# Designing a minibinder against a Haliscomenobacter T9SS protein

The target is a T9SS type A sorting domain-containing protein from Haliscomenobacter, possibly just one domain of it.

Target sequence: MKRHIFFVFLLSAFSLAINAQKVADKRVVRDLELSTDEQELKAGQSYEIPITAQNLGSVQGFQLSIFIDPTLAEITGIGSGILHEDNFGFFPKNGLITSSWNIANPLPKEKLNEVLFTLKINSRKDLPLSKILALQSRPTAMEAYTLNDEQVGINMNFKSAVVKGDKALLFQNTPNPFHEETAISFYLPQAAKATLVVRNVEGKVLFRTQGDFAKGQQQFILKQSDIKASGVMNYTLETTNFTETKKMVVVAK

Starting binder: MGKELFISKVANKYGLDEDEYIEWLEFLFEKGAFSPKYLVLNEEAQAFIRKLMEEFLEERKKRQ

This is the structural model for those sequences.
Amino acid sequence: MKRHIFFVFLLSAFSLAINAQKVADKRVVRDLELSTDEQELKAGQSYEIPITAQNLGSVQGFQLSIFIDPTLAEITGIGSGILHEDNFGFFPKNGLITSSWNIANPLPKEKLNEVLFTLKINSRKDLPLSKILALQSRPTAMEAYTLNDEQVGINMNFKSAVVKGDKALLFQNTPNPFHEETAISFYLPQAAKATLVVRNVEGKVLFRTQGDFAKGQQQFILKQSDIKASGVMNYTLETTNFTETKKMVVVAK
Amino acid sequence: MGKELFISKVANKYGLDEDEYIEWLEFLFEKGAFSPKYLVLNEEAQAFIRKLMEEFLEERKKRQ
């Protein structure tokens, strides 16, 4: 009659306590998150790309494949971290790296902050790393499992490596070339007066303007009618602490 | 004793080049050697991978 209510309440309370412990663990039981800083790669340059992991402490094992299109970059090596050389298959001709890793016992907490492994590449193109490096499930399937035999996903995250609060940046005008107008974008680490100077290739000033700009990404709008000339030109952004010059092409109407 | 090293060791004596080794990995994938059942490299997984090497070599003989 009422005996089942107490038993159900005890199971519910036990289930809630287990679920609170398991929910703490399950709210942490998340996909394996691989991370690296986003980088703007330059053709002909070599890079060492550290890969880190979040949620590795709950993972008993994982496997995956990494692809880098060989026409975009050459894989030149793999540096050890938490993973060692015997955890990888290395196939640079095909732009492939395969990996399998598992453990008998959980890693010490202090080891979880270490680099998982490092990729060494030579870039063939001017491209962001996120457009070159890919995780995939072939030839080695992309799978991870927890210490509780639960299968989780594996994701790759590219973090912004630029600390925009530290210094000003001048960007390439858009569109370039331009007919009627272009936007000249720049970043300010703090509010400042900024001056834009446009010169021809002989150094003659064709246009000058200035404004007071807030912190962050800002722009000047430059019209061809303001400079009344065509061809290759230099534009310079000047602030108290920053001077940088870029080239643009103005096309005659 | 990583799984990648074991897979390589099983194939080592047959002199596969890089493309042939990738075909070996693709064969392992298609046969379920990378399924959840075989994520941990236990004796059952090792025996299965060894058996698949034999099958792979037989299938390559049929192709030339």
């Amino acid at each position: 009659m009422k005996r089942h209510i107490f038993f159900v309440f005890l199971l519910s309370a036990f289930s809630l306590a287990i679920n609170a412990q398991k929910v703490a663990d399950k709210r942490v039981v998340r996909d394996l998150e691989l991370s690296t800083d986003e980088q703007e790669l330059k053709a002909g340059q070599s890079y060492e790309i550290p890969i880190t992991a979040q949620n590795l402490g709950s993972v008993q094992g994982f496997q995956l494949s990494i692809f880098i299109d060989p026409t975009l970059a050459e894989i030149t090596g793999i540096g050890s971290g938490i993973l060692h050389e015997d955890n990888f298959g290395f196939f640079p001709k095909n732009g492939l790296i395969t990996s399998s890793w598992n453990i008998a016992n959980p890693l010490p907490k202090e080891k979880l902050n270490e680099v998982l492994f490092t990729l060494k590449i030579n870039s063939r193109k001017d491209l962001p790393l996120s457009k070159i490096l890919a995780l995939q499930s072939r030839p080695t399937a992309m799978e991870a499992y927890t210490l509780n035999d639960e299968q989780v996903g594996i994701n790759m995250n590219f973090k912004s490596a630029v600390v925009k609060g530290d210094k000003a940046l001048l960007f390439q005008n858009t569109p370039n070339p331009f007919h009627e107008e272009t936007a000249i974008s720049f970043y300010l680490p703090q509010a400042a007066k900024a001056t834009l100077v446009v010169r021809n290739v002989e150094g003659k000033v064709l246009f000058r303007t200035q404004g007071d700009f807030a912190k962050g990404q800002q722009q000047f709008i430059l019209k061809q009618s303001d400079i009344k000339a065509s061809g290759v030109m230099n534009y310079t952004l000047e602030t108290t602490n920053f001077t940088e010059t870029k080239k643009m092409v103005v096309v005659a109407k | 004793m990583g799984k990648e090293l074991f897979i390589s060791k099983v194939a080592n004596k047959y002199g596969l080049d890089e493309d042939e080794y990738i075909e070996w990995l693709e064969f392992l994938f298609e046969k379920g050697a990378f399924s959840p059942k075989y994520l941990v490299l236990n004796e059952e997984a090792q025996a299965f991978i060894r058996k698949l090497m034999e099958e792979f070599l037989e299938e390559r003989k049929k192709r030339q």

All structures and binding effects here are inferred by computation, not observed in experiments.

## The binder's loop and target Y145

The first trial is P36→I, at a loop proline that only grazes target E143. With this replacement, binding is predicted to improve. The isoleucine rests against target Y145 and makes a backbone hydrogen bond to E143, probably helped by removing proline's constraining ring. I36 is kept.

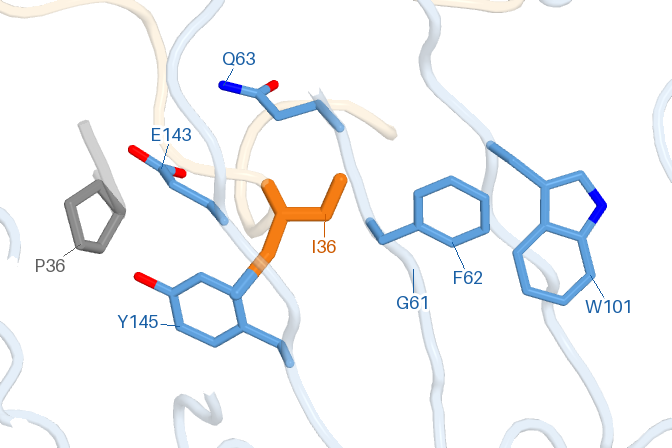
P36→I near target E143 and Y145, with the old binder overlaid on the new pose, the old side chain gray, the new one orange and target residues blue. Throughout, dashed lines are the polar contacts of just the one model drawn; the text follows the consensus of the predictions, so the two can differ.

Next, I36→R replaces that isoleucine lying against target E143 and Y145. The replacement boosts predicted affinity. Arginine keeps the Y145 contact and reaches target D149, forming a salt bridge and hydrogen bonding to its backbone. That polar reach is the likely benefit, and R36 is carried forward.

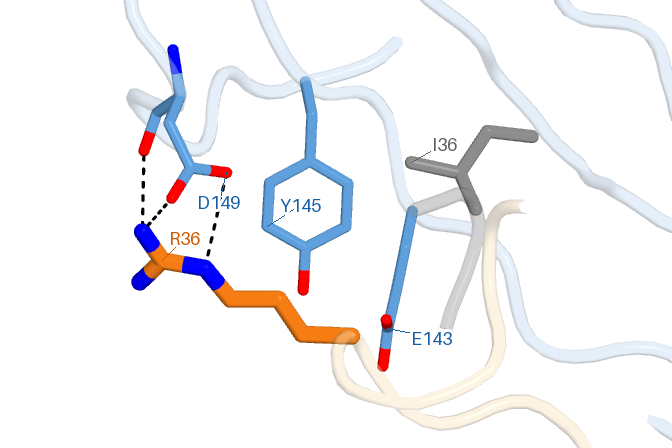
I36→R with target E143, Y145 and D149, the old binder overlaid on the new pose.

## The helices at target S100 and R138

K3→L changes a lysine in the binder's first helix that leans on target S100. The predicted call is reduced binding. Leucine only brushes target Q63 and S100, and probably suits these polar neighbors less well. K3 stays.

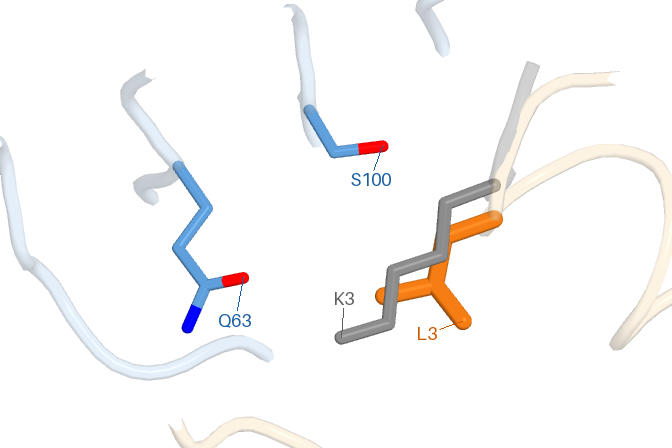
K3→L beside target Q63 and S100.

In the binder's second helix, E26→D shortens a glutamate that forms a salt bridge with target R138 and touches P139. The computed effect on binding is unfavorable. Aspartate retains the salt bridge but loses P139, while binder I22 loses target N94 and binder E18 packs against it. Which change matters is unclear, and E26 remains.

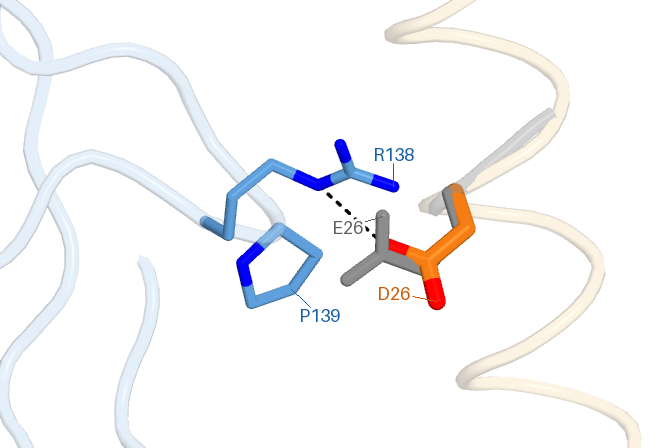
E26→D beside target R138 and P139.

E4→Q neutralizes a first-helix glutamate that nestles against target N87, F88, T98, S99 and S100 and hydrogen bonds to T98. Next to the best design so far, this variant is predicted to bind better. Glutamine preserves those contacts and adds hydrogen bonds to target S100 and T140. Its amide can both donate and accept, which plausibly suits these hydroxyl groups. Binder K3 and L39 also gain hydrogen bonds, to target Q63 and N102 respectively. Q4 is adopted.

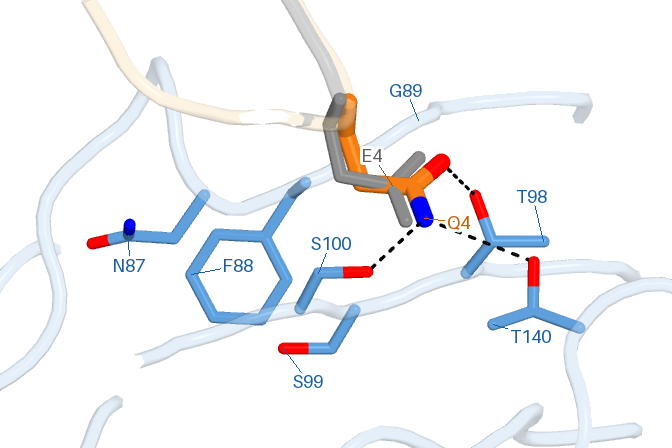
E4→Q among target N87, F88, T98, S100 and T140.

Q4→I puts a hydrocarbon in place of the amide bonded to target T98, S100 and T140. Computationally, this binder compares unfavorably with the best design so far. Isoleucine packs against the same residues without those hydrogen bonds, and the backbone bonds from binder G2 and L5 to target D86 disappear. Filling the site is apparently not enough, so Q4 stays.

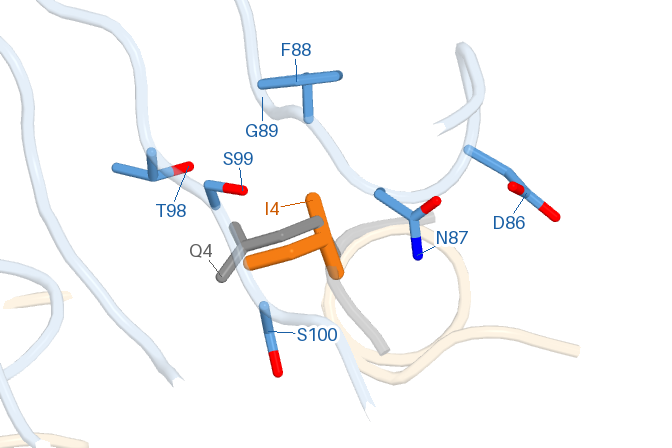
Q4→I among target D86, N87, F88, T98 and S100.

## The loop and second helix, around target Q63, D149 and F91

F34→S replaces a binder loop phenylalanine that lies against target Q63 and T140, with a backbone hydrogen bond to Q63. If serine goes in, binding is expected to weaken sharply. The backbone bond survives, but serine touches target A141 instead, and binder Q4, L5 and L39 lose hydrogen bonds to target T140, D86 and N102 respectively. The ring may brace much of the interface, and F34 is retained.

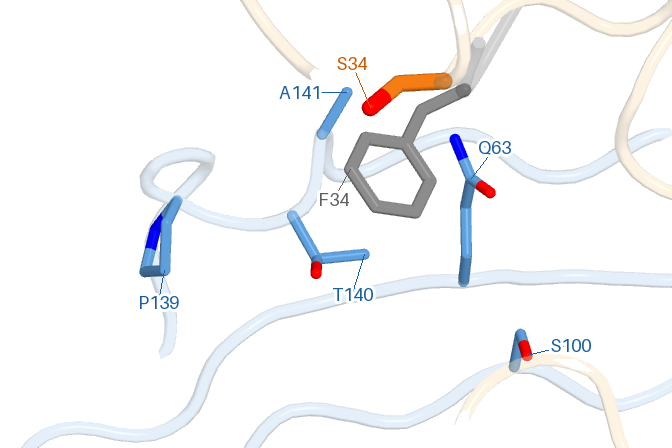
F34→S with target Q63, T140 and A141.

R36→K exchanges the arginine that contacts target Y145 and pairs with D149. The replacement leaves predicted affinity about the same. Lysine lies against both residues and keeps the salt bridge, so it seems to do the same job. The design keeps R36.

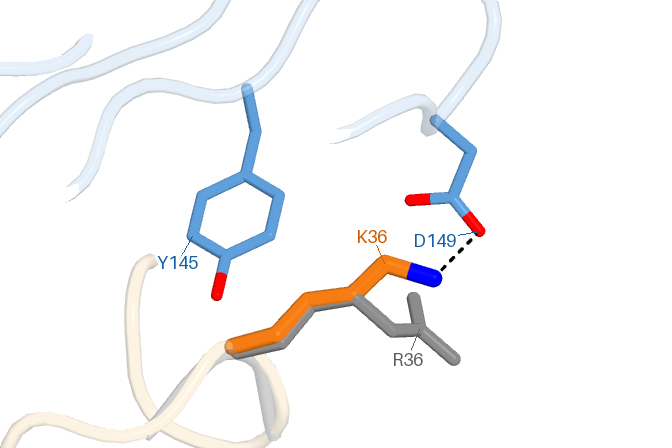
R36→K beside target Y145 and D149.

Y21→H alters a second-helix tyrosine resting on target F91. Here the prediction is enhanced binding. The smaller histidine ring also rests on F91, so the contacts don't explain the gain. H21 joins the best design so far.

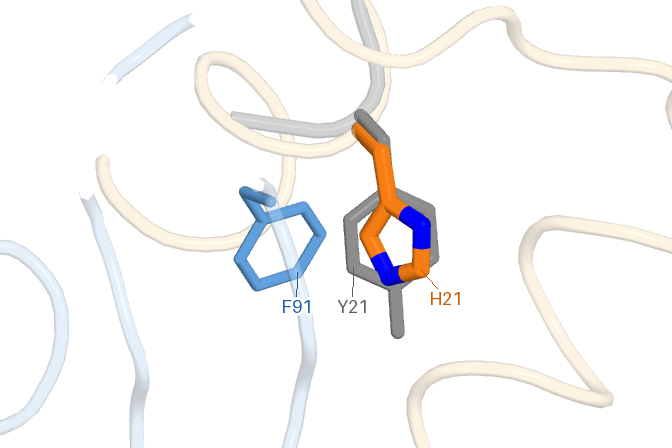
Y21→H beside target F91, the old binder overlaid on the new pose.

L28→A trims a second-helix leucine with no lasting contact to the target. Its modelled effect on binding is strongly unfavorable. The variant cannot be placed reliably on the target. Leucine may support the binder's own fold, though interface contacts cannot confirm that. L28 stays.

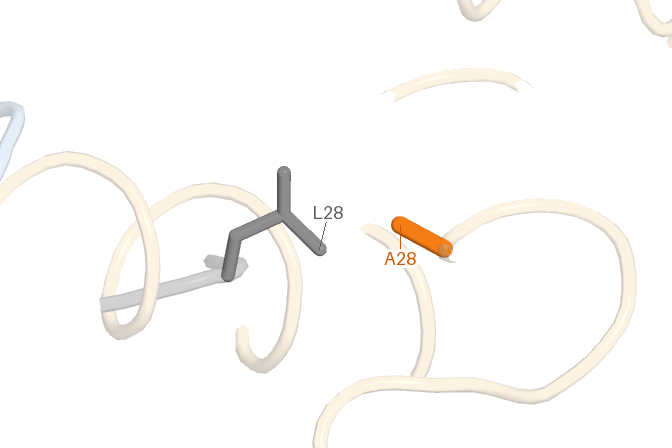
L28→A overlaid on the earlier design's pose, with no target residue near enough to draw.

Back in the loop, R36→Y removes the charge paired with target D149 and sets a ring beside target Y145. This variant is predicted to bind about as well as the best design so far. Tyrosine contacts both and hydrogen bonds to target Q60 and D149, suggesting that neutral polar contacts can stand in for the salt bridge. R36 is retained.

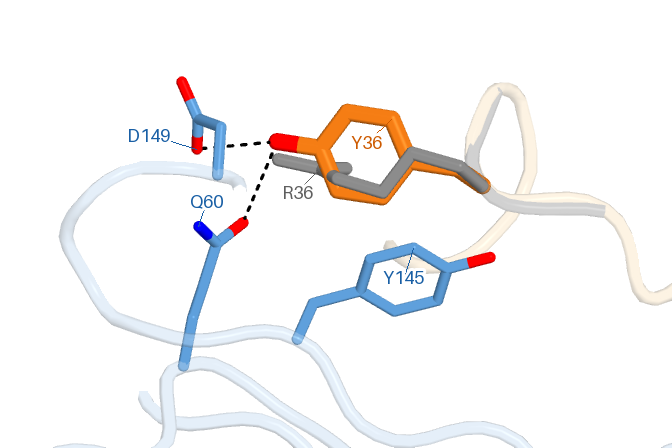
R36→Y with target Q60, Y145 and D149.

H21→Q swaps the histidine against target F91 for a flexible amide. In the computation, this binder performs comparably to the best design so far. Glutamine still touches F91, although binder L39 loses target Y145. A ring seems unnecessary here, and a medium-sized polar side chain may be enough. H21 remains.

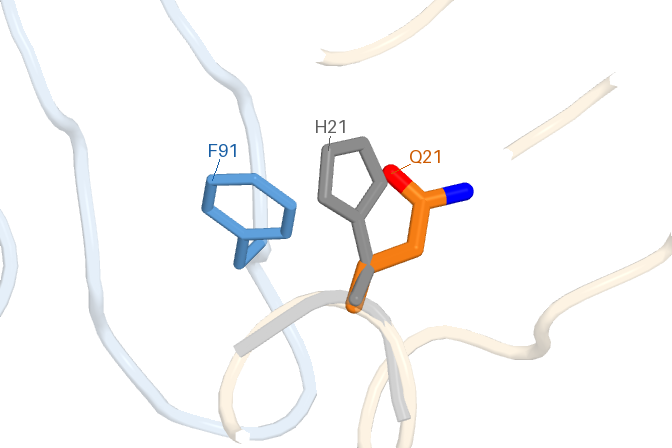
H21→Q beside target F91.

## The second helix's glutamates

E30→G removes a binder side chain that started out paired with target R138 but now only skims it. With glycine here, predicted binding weakens greatly. The binder shifts, glycine makes no consistent contact, binder F29 loses target R138 and A141, and binder Q4 loses its bond to target T140. Glycine's flexibility probably unsettles the helix. E30 stays.

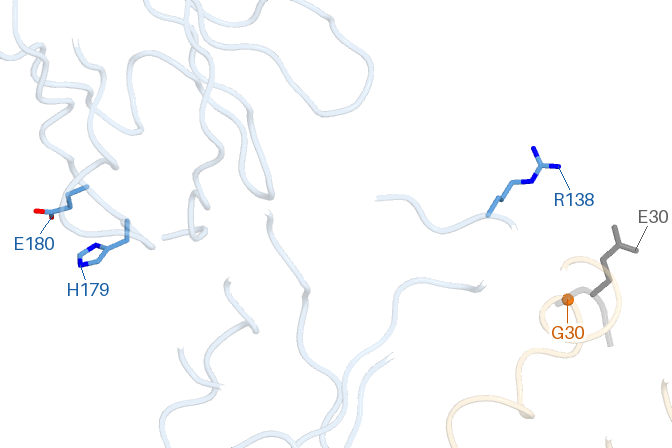
E30→G with target R138, H179 and E180.

E26→H replaces the glutamate that pairs with target R138 and touches P139. Modelled affinity is essentially unchanged. Histidine gives up the salt bridge but keeps P139, which binder F29 now contacts too. Either the bridge contributes little or the added packing compensates. E26 is kept.

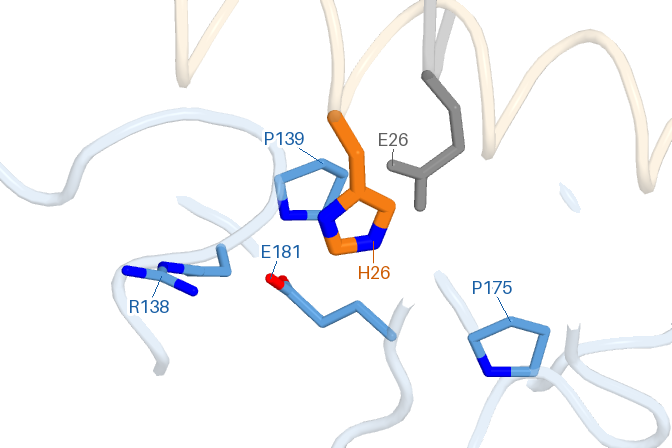
E26→H with target R138, P139, P175 and E181.

E18→W changes a binder glutamate that lies against target F91 and K93, hydrogen bonding to the backbone of K93 and N94 and to N94's side chain. The predicted call is greatly reduced binding. No dependable bound arrangement emerges. Tryptophan probably cannot reproduce the carboxylate's hydrogen bonds and may be too bulky. E18 stays.

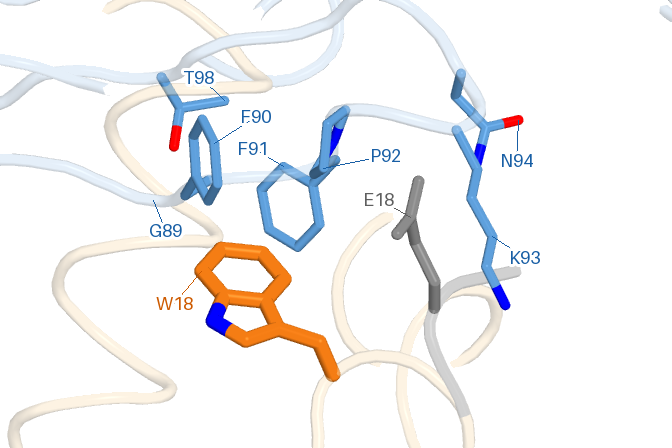
E18→W overlaid on the earlier design's pose, near target F91, K93 and N94.

E26→D is tried again, now in a binder carrying Q4 and H21, with the glutamate still contacting target R138 and P139. This time its computed effect on binding is roughly neutral. Aspartate again keeps the salt bridge and loses P139, so that loss alone cannot explain the earlier setback. The surrounding sequence or variability in the predictions may account for the difference. E26 remains.

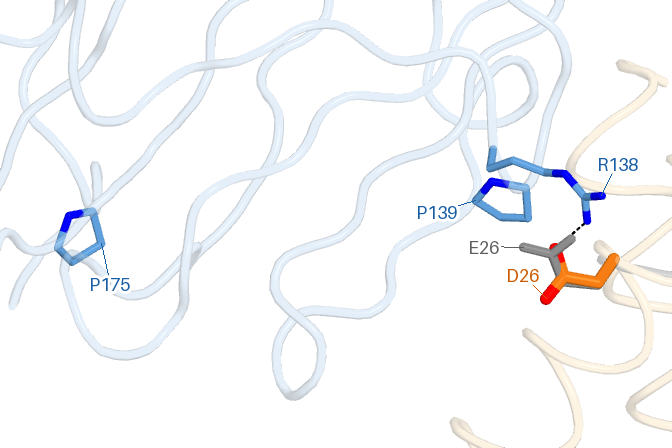
E26→D with target R138, P139 and P175.

## The whole interface

The best design overall carries E4→Q, Y21→H and P36→R. It is predicted to bind far better than the start, with a confidently modelled interface.

Final binder: MGKQLFISKVANKYGLDEDEHIEWLEFLFEKGAFSRKYLVLNEEAQAFIRKLMEEFLEERKKRQ

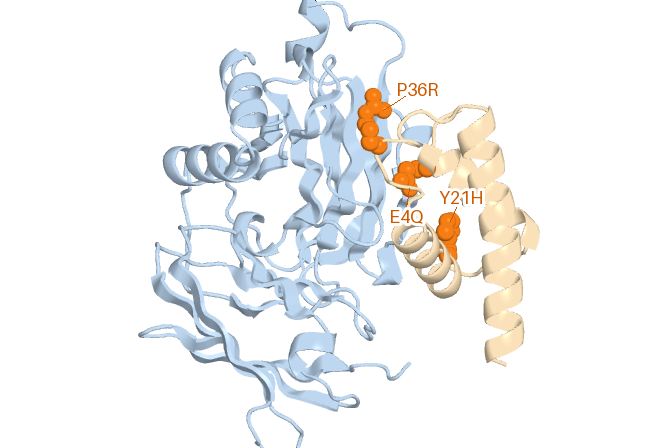
The final complex, with the target pale blue, the binder pale orange and side chains that differ from the start as orange spheres.

In the binder's first helix, the predictions favor lysine over leucine at position 3, and glutamine at 4 to hydrogen bond with target T98, S100 and T140. In the second, they favor glutamate at 18 against target K93 and N94, and histidine or glutamine at 21 against target F91. Binder I22, L25 and F29 add hydrophobic packing but are untested, while position 26 is fairly tolerant.

In the loop, the predictions favor phenylalanine at 34 against target Q63 and T140. Position 36 does best with a long, polar-tipped side chain that lies against target Y145 and reaches D149, whether arginine, lysine or tyrosine.

They argue against isoleucine at 4 and, most strongly, against tryptophan at 18, alanine at 28, glycine at 30 and serine at 34. Binder L28 and E30 appear worth preserving even though they have little or no contact with the target.